User: How can a binder cover an oily patch while satisfying the polar and charged groups around it? That is the problem on this glycosyl transferase family 28 C-terminal domain-containing protein from Caldilineae.

Target: MIFCTVGTTEFDPLVQAMDALAPGMDEPVIFQIGQGVYEPVHGEWFRFRSSIEDLVAEASLVVAHGGFGTTVEVLQSETPLVSVPNPDRYDQHQEAILRRFETDGYLVACYDLADLANAITHARTTPLRRYPRPQTTLHLEIGAFLANRRR

Starting minibinder: SRLERILRKPREDMTPEEQVIVEIAKEVAEAAERLERARASGRASSRTIRRLRKEWENRVWLLEMFLRDN

In silico complex, binder last:
């Protein structure tokens, strides 16, 4: 199945665009609409769950808002990802992060919903990089350095 | 380390990428602090501790990505 998620936020344009594509998909679409008001008509939907890990792991593709938490969760499950930044919740810092993931080949970024169908096809047909596991001690290095700095 | 050199620079001497690295490093420290406060309280649920640890680990992973492929 395809999992379309806006996390716990709202991004009705993404949900609407994916709902319009859902009848043409060769798989069912499940939607997490969060706080949005648009209710999809071409797939099951829900607002919130205690965990989405099982849905992400089961999905053949995730179409998600560009939130960092969702991005990392999907990449760590090695599920192909189309990431759609929400212009109403997007800042320069989050843009730089998304562009780095895209440039490094971890995901397909979709900046214009008119391109969503093409972005989905690209993510299904292009091998995406697997993200390596983090170092366990780096946070200690940062914490010690910042504690020693005087403002 | 590269991270230490970046963190010691004045902001005006940082590249745009280095500025992003600094912001991510601050987020790692903030996530670690939230986790430590929850642990030190002795009152946080196991679910809350697991959530805060995951949030911190995800920020560490992001920082490593920006540092590893420089």

Model: It needs nonpolar side chains that fit the patch, and polar partners along the rim. All structures and binding outcomes here are computed, not measured. Each mutant is made from, and compared with, the working design, meaning the best so far.

User: Binder Ile24 grazes target His93 and Ile97, while binder Asn58 and Arg59 rest on target Phe68. Does I24L, N58T, R59K make a better binder?

Model: No, a poorer one is predicted. No reliable bound arrangement emerges, so the cause is unclear.

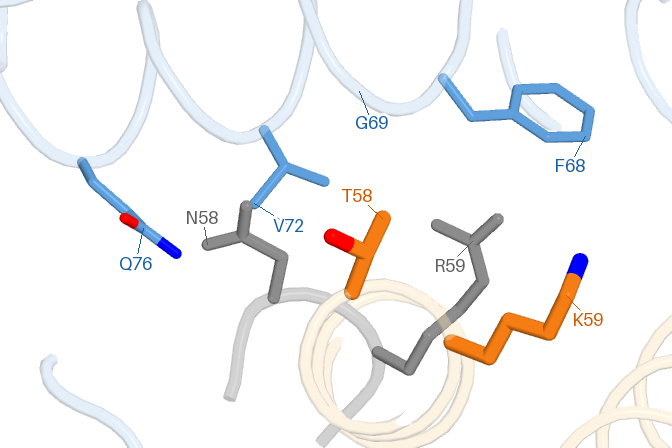
N58T and R59K near target Phe68 and Val72, with old side chains gray, new ones orange and target residues blue. Dashes in these pictures mark polar contacts in a single prediction; the text goes by what most predictions agree on, which may be fewer bonds.

User: Tell me if E57I, L62F, M65A compromises binding. Binder Glu57 has no steady partner, Leu62 meets target Phe68, Ile97 and Phe101, and binder Met65 meets target Arg100, Phe101, Tyr106 and Tyr131.

Model: Yes, predicted binding suffers, and the binder's placement is uncertain. Phenylalanine may crowd its site while alanine leaves a gap.

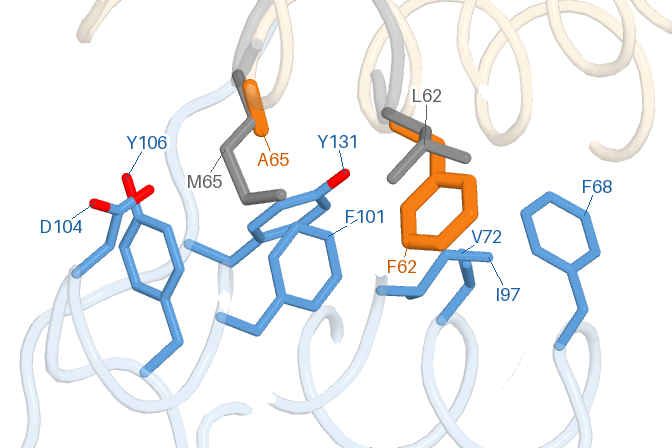
M65A and L62F near target Phe68, Phe101 and Tyr131.

User: Binder Ala29 touches target Leu146, binder Glu57 lacks a partner, and Val60 skims target Gln135, Leu138 and His139. True or false: A29F, E57I, V60A binds less tightly.

Model: False; it is predicted to bind more tightly and becomes the working design. The binder shifts, setting Phe29 on target Leu146, Ile57 on target Pro134 and His139, and Ala60 on that histidine. Replacing a charge with nonpolar packing may help, though the changes share the credit.

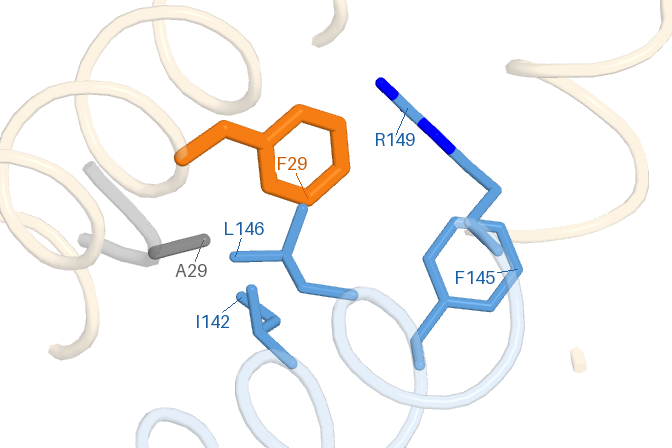
A29F near target Ile142, Phe145 and Leu146.

User: Is I57V, E64D, F66I better? Besides Ile57's new contacts, binder Glu64 hydrogen-bonds to target Thr136, and binder Phe66 lies against target Ile97 and Arg100.

Model: No, it is predicted to be far poorer, with no dependable placement. All three side chains shrink and may fall short of their partners.

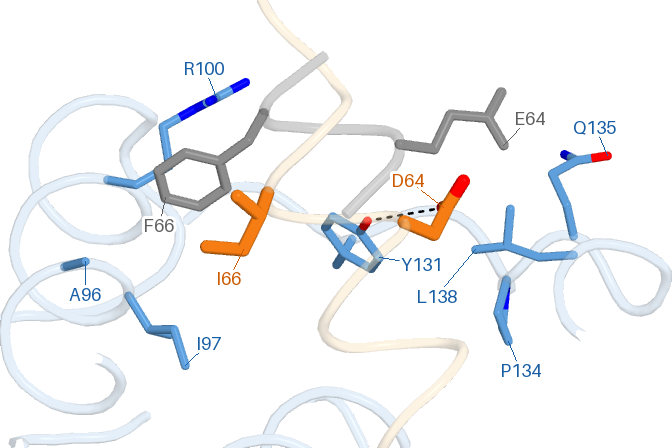
E64D and F66I near target Ile97, Arg100 and Gln135.

User: Tell me if E23M, A32E, I57Q compromises binding. Binder Glu23 touches target His93, binder Ala32 grazes target Leu146, and binder Ile57 covers target Pro134 and His139.

Model: Yes, severely, in the prediction. Met23 keeps its contact, but Glu32 only brushes target His139, and Gln57 target Pro134. The binder shifts, and its Glu27 loses a hydrogen bond to target His93. Added polarity may suit this surface poorly.

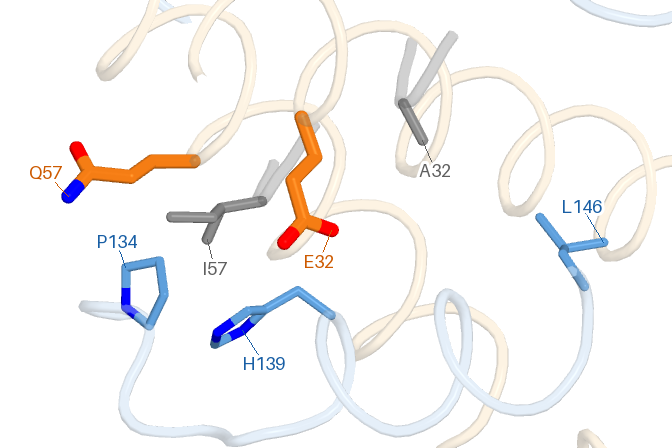
I57Q and A32E near target Pro134, His139 and Leu146.

User: Binder Leu3 has no stable contact, and Leu62 nestles among target Phe68, Ile97 and Phe101. True or false: L3F, L62F binds less tightly.

Model: True, modelled binding is much weaker, without a trustworthy arrangement. Both mutants carrying L62F lose ground, suggesting limited room, although neither isolates it.

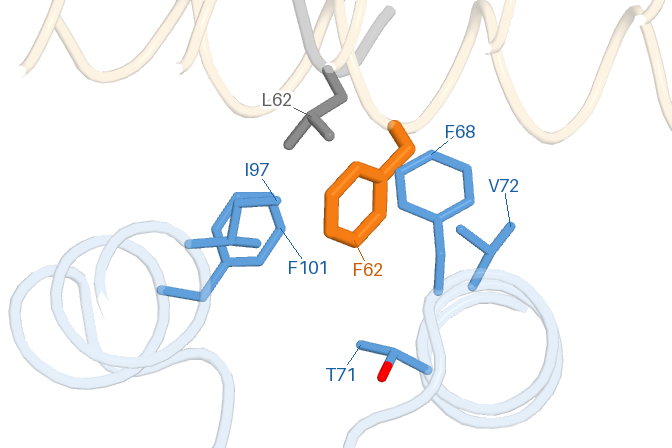
L62F near target Phe68, Ile97 and Phe101.

User: Binder Glu36 forms a salt bridge with target Arg150, and binder Arg59 leans on target Phe68. Is E36Q, R59W better?

Model: Yes, it is the better predicted binder, and both changes carry forward. Gln36 has no steady partner, but Trp59 spans target Phe68 and Ile97. Its broad ring plausibly covers these oily residues well enough to outweigh the lost salt bridge.

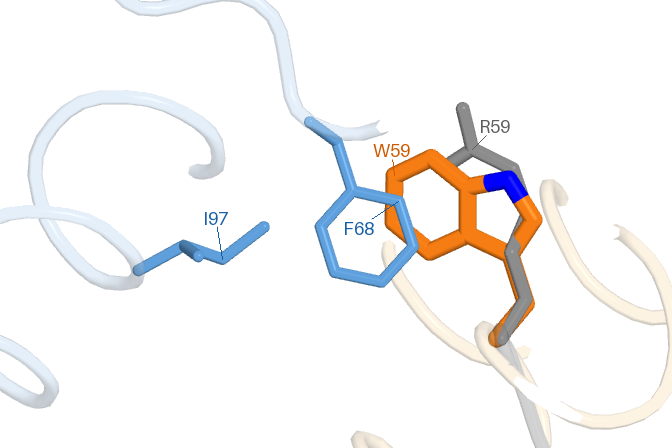
R59W near target Phe68 and Ile97.

User: Tell me if L3F, L63V, D69Y compromises binding. Binder Leu3 and Leu63 touch target Ile142 and Leu138 respectively, and binder Asp69 pairs with target Arg100.

Model: Yes, computed binding weakens. Phe3 and Val63 keep those partners, but neutral Tyr69 gives up the salt bridge. That may be the cost, even though binder Glu17 now pairs with the same arginine.

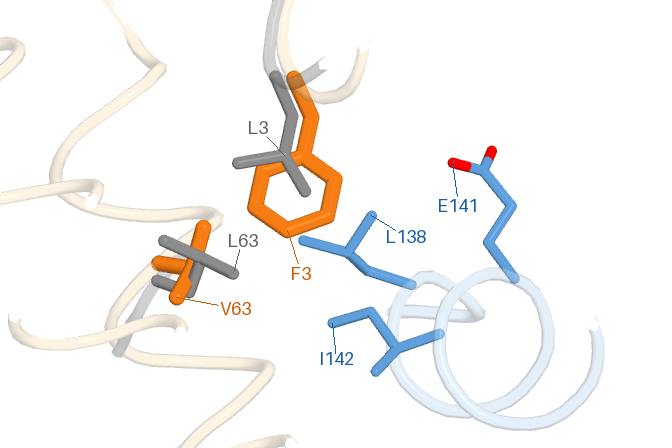
L63V and L3F near target Leu138 and Ile142.

User: Binder Glu23 meets target His93, binder Arg47 skims target Ser50, and binder Leu62 occupies its nonpolar site. True or false: E23V, R47S, L62M binds less tightly.

Model: True, by a wide predicted margin. Val23 and Met62 retain their partners, and Ser47 has none. Binder Trp61, Met65 and Asp69 lose interactions with target Pro132, Tyr131 and Arg100 respectively, so methionine may seat this helix differently.

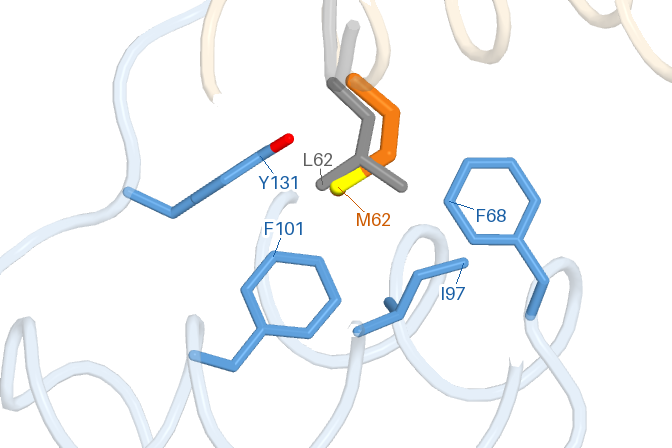
L62M near target Phe68, Ile97 and Phe101.

User: Is Q36N, A60K, M65S better? Binder Gln36 is free, and Ala60 touches target His139. Binder Met65 touches target Tyr131, while its backbone hydrogen-bonds to target Arg100.

Model: No, expected binding is far poorer, and no clear placement emerges. Lysine may not fit where alanine does, and serine may forfeit methionine's packing.

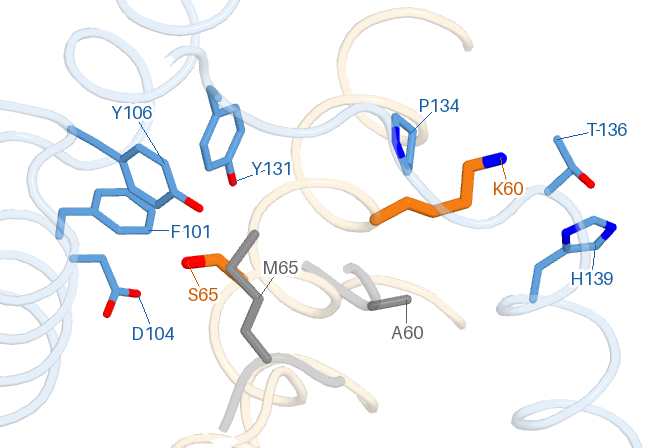
M65S and A60K near target Tyr131 and His139.

User: Tell me if V28Y, F29Y, N58M compromises binding. Binder Val28 and Phe29 share target Ile142, with the ring also reaching target Leu146. Binder Asn58 touches target Phe68 and Val72 and hydrogen-bonds to Gln76.

Model: Yes, predicted binding drops sharply. The binder shifts: Tyr28 keeps its partner, Tyr29 disengages, and Met58 packs without the hydrogen bond. Extra bulk on the second helix may displace it.

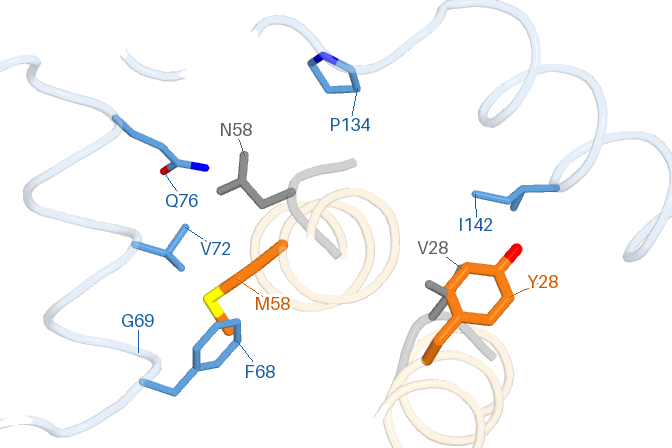
N58M and V28Y near target Val72, Gln76 and Ile142.

User: True or false: E23G, V28A, N58H binds less tightly. Binder Glu23 and Val28 rest on target His93 and Ile142 respectively, and binder Asn58 meets target Phe68, Val72 and Gln76.

Model: False; modelled binding tightens, making this the working design. Gly23 and Ala28 only graze their partners, while His58 touches target Val72 and Pro134 and hydrogen-bonds to Tyr131. Binder Val20 and Ile24 settle onto target His93, and binder Gln19 hydrogen-bonds to target Gln92. Smaller residues may let the second helix approach, while histidine offers both packing and polarity.

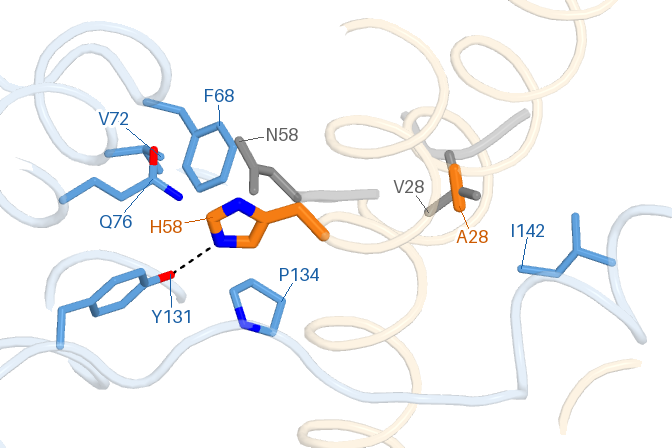
N58H and V28A near target Val72, Tyr131 and Ile142.

User: Is E12S, W56F, W61A better? Binder Glu12 is an unengaged loop residue, and Trp56 touches target His139. Binder Trp61 lies along the target loop from Tyr131 to Thr136.

Model: No, it is predicted to be much poorer. Ser12 stays free and Phe56 adds target Ile142, but Ala61 reaches only target Pro134 and Thr136. Uncovering the loop probably hurts.

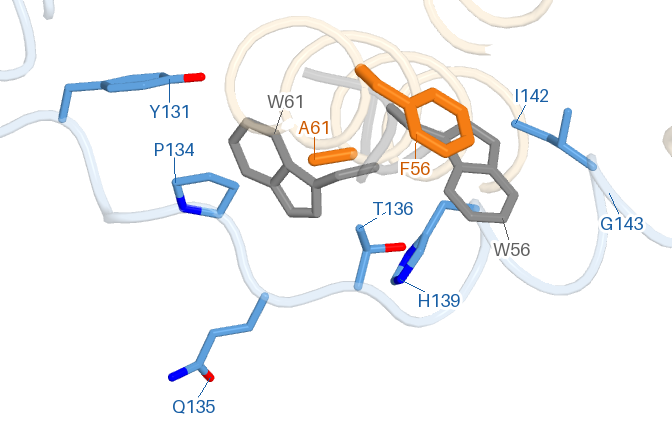
W61A and W56F near target Tyr131, Pro134 and His139.

User: Tell me if R51K, W61A compromises binding. Binder Arg51 has no lasting contact, and Trp61 covers that loop.

Model: Yes, the computed loss is large. Lys51 stays free, Ala61 covers less, and binder Gln19 and His58 lose their hydrogen bonds. Since R51K is conservative, the missing tryptophan is the likely cause.

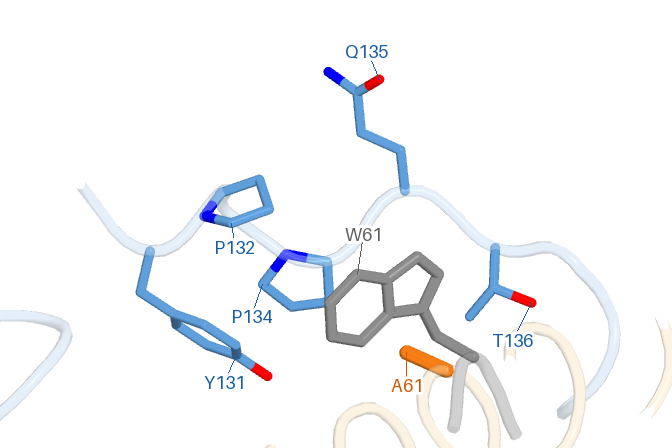
W61A near target Tyr131, Pro132 and Pro134.

User: Binder Glu27 packs against and hydrogen-bonds to target His93, while binder Trp56 and Trp61 cover target His139 and the loop. True or false: E27D, W56F, W61A binds less tightly.

Model: True, far less tightly, as modelled. Asp27 keeps only the hydrogen bond, Phe56 adds target Ile142, and Ala61 again leaves much of the loop bare, probably the main cost.

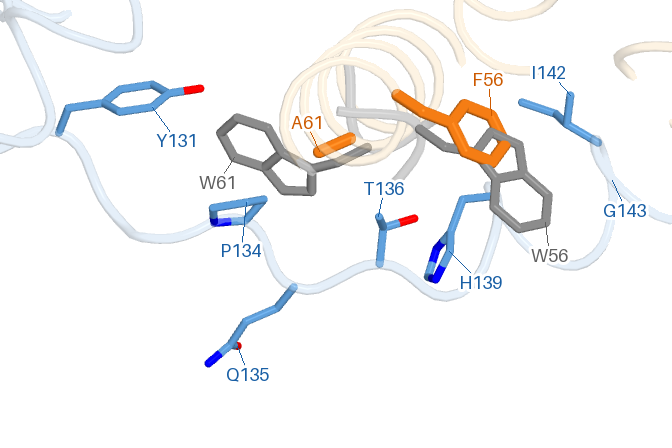
W61A and W56F near target Pro134, His139 and Ile142.

User: Is E4A, V20I, G23M better? Binder Glu4 touches target Phe145, binder Val20 meets target Gln92, His93 and Ala96, and binder Gly23 skims that histidine.

Model: No, predicted binding is far poorer. Ala4 disengages, Met23 presses on target His93, and binder Ile20 and Gln19 lose their interactions with target Gln92. Added bulk may hold the helix away.

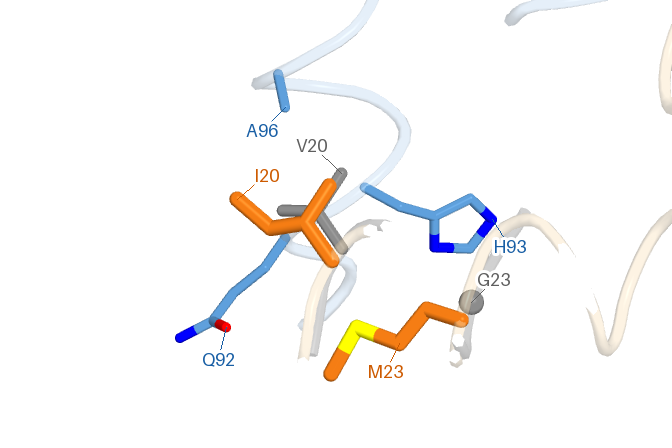
V20I and G23M near target Gln92, His93 and Ala96.

User: Tell me if E27D, A32G, W56F compromises binding. Binder Glu27 and Trp56 engage target His93 and His139 respectively, and binder Ala32 brushes target Leu146.

Model: Yes, expected binding weakens. Asp27 keeps its hydrogen bond but loses packing, Gly32 still brushes its partner, and Phe56 adds target Ile142. Binder Phe29 leaves target Leu146, perhaps because glycine loosens the helix. The loss is smaller than with W61A in place of A32G, again pointing to Trp61.

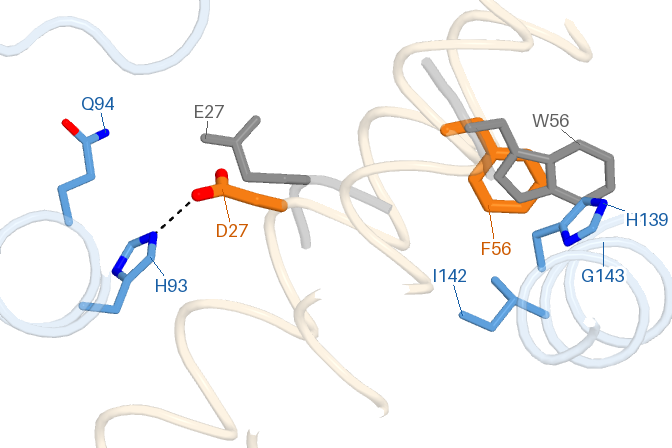
W56F and E27D near target His93, His139 and Ile142.

User: Which design is best overall?

Model: The one carrying E23G, V28A, A29F, E36Q, E57I, N58H, R59W and V60A, predicted to bind far better than the start, with a confidently modelled interface.

Final design: SRLERILRKPREDMTPEEQVIVGIAKEAFEAAERLQRARASGRASSRTIRRLRKEWIHWAWLLEMFLRDN

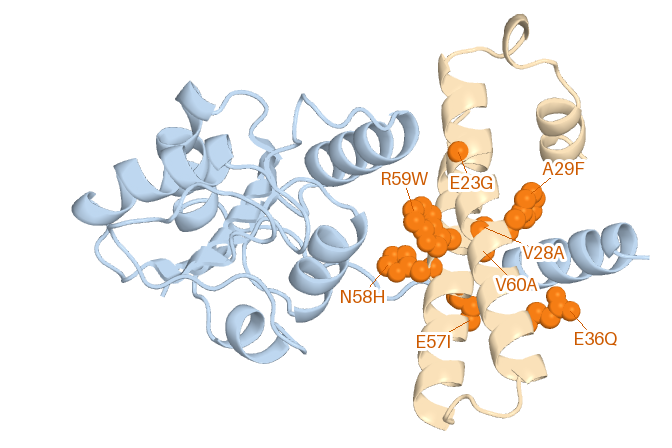
The final complex, with the target pale blue, the binder pale orange and side chains that differ from the start as orange spheres.

User: What does this target want from a binder?

Model: The predictions favor a largely nonpolar face on the third helix: broad Trp61 along the target loop, Trp59 over target Phe68 and Ile97, and leucine at binder position 62 beside target Phe101. Binder Ile57, Leu63, Met65, Phe66 and small Ala60 complete that face. On the second helix, they favor Phe29 against target Leu146 and compact residues at binder positions 20, 23 and 28. Around the rim, binder Glu27, His58, Glu64 and Asp69 supply polar partners for target His93, Tyr131, Thr136 and Arg100 respectively.

They argue most clearly against cutting binder Trp61 to alanine. More tentatively, since changes come in groups, they disfavor phenylalanine or methionine at binder position 62, glutamine at 57, lysine at 60 and short side chains at 65.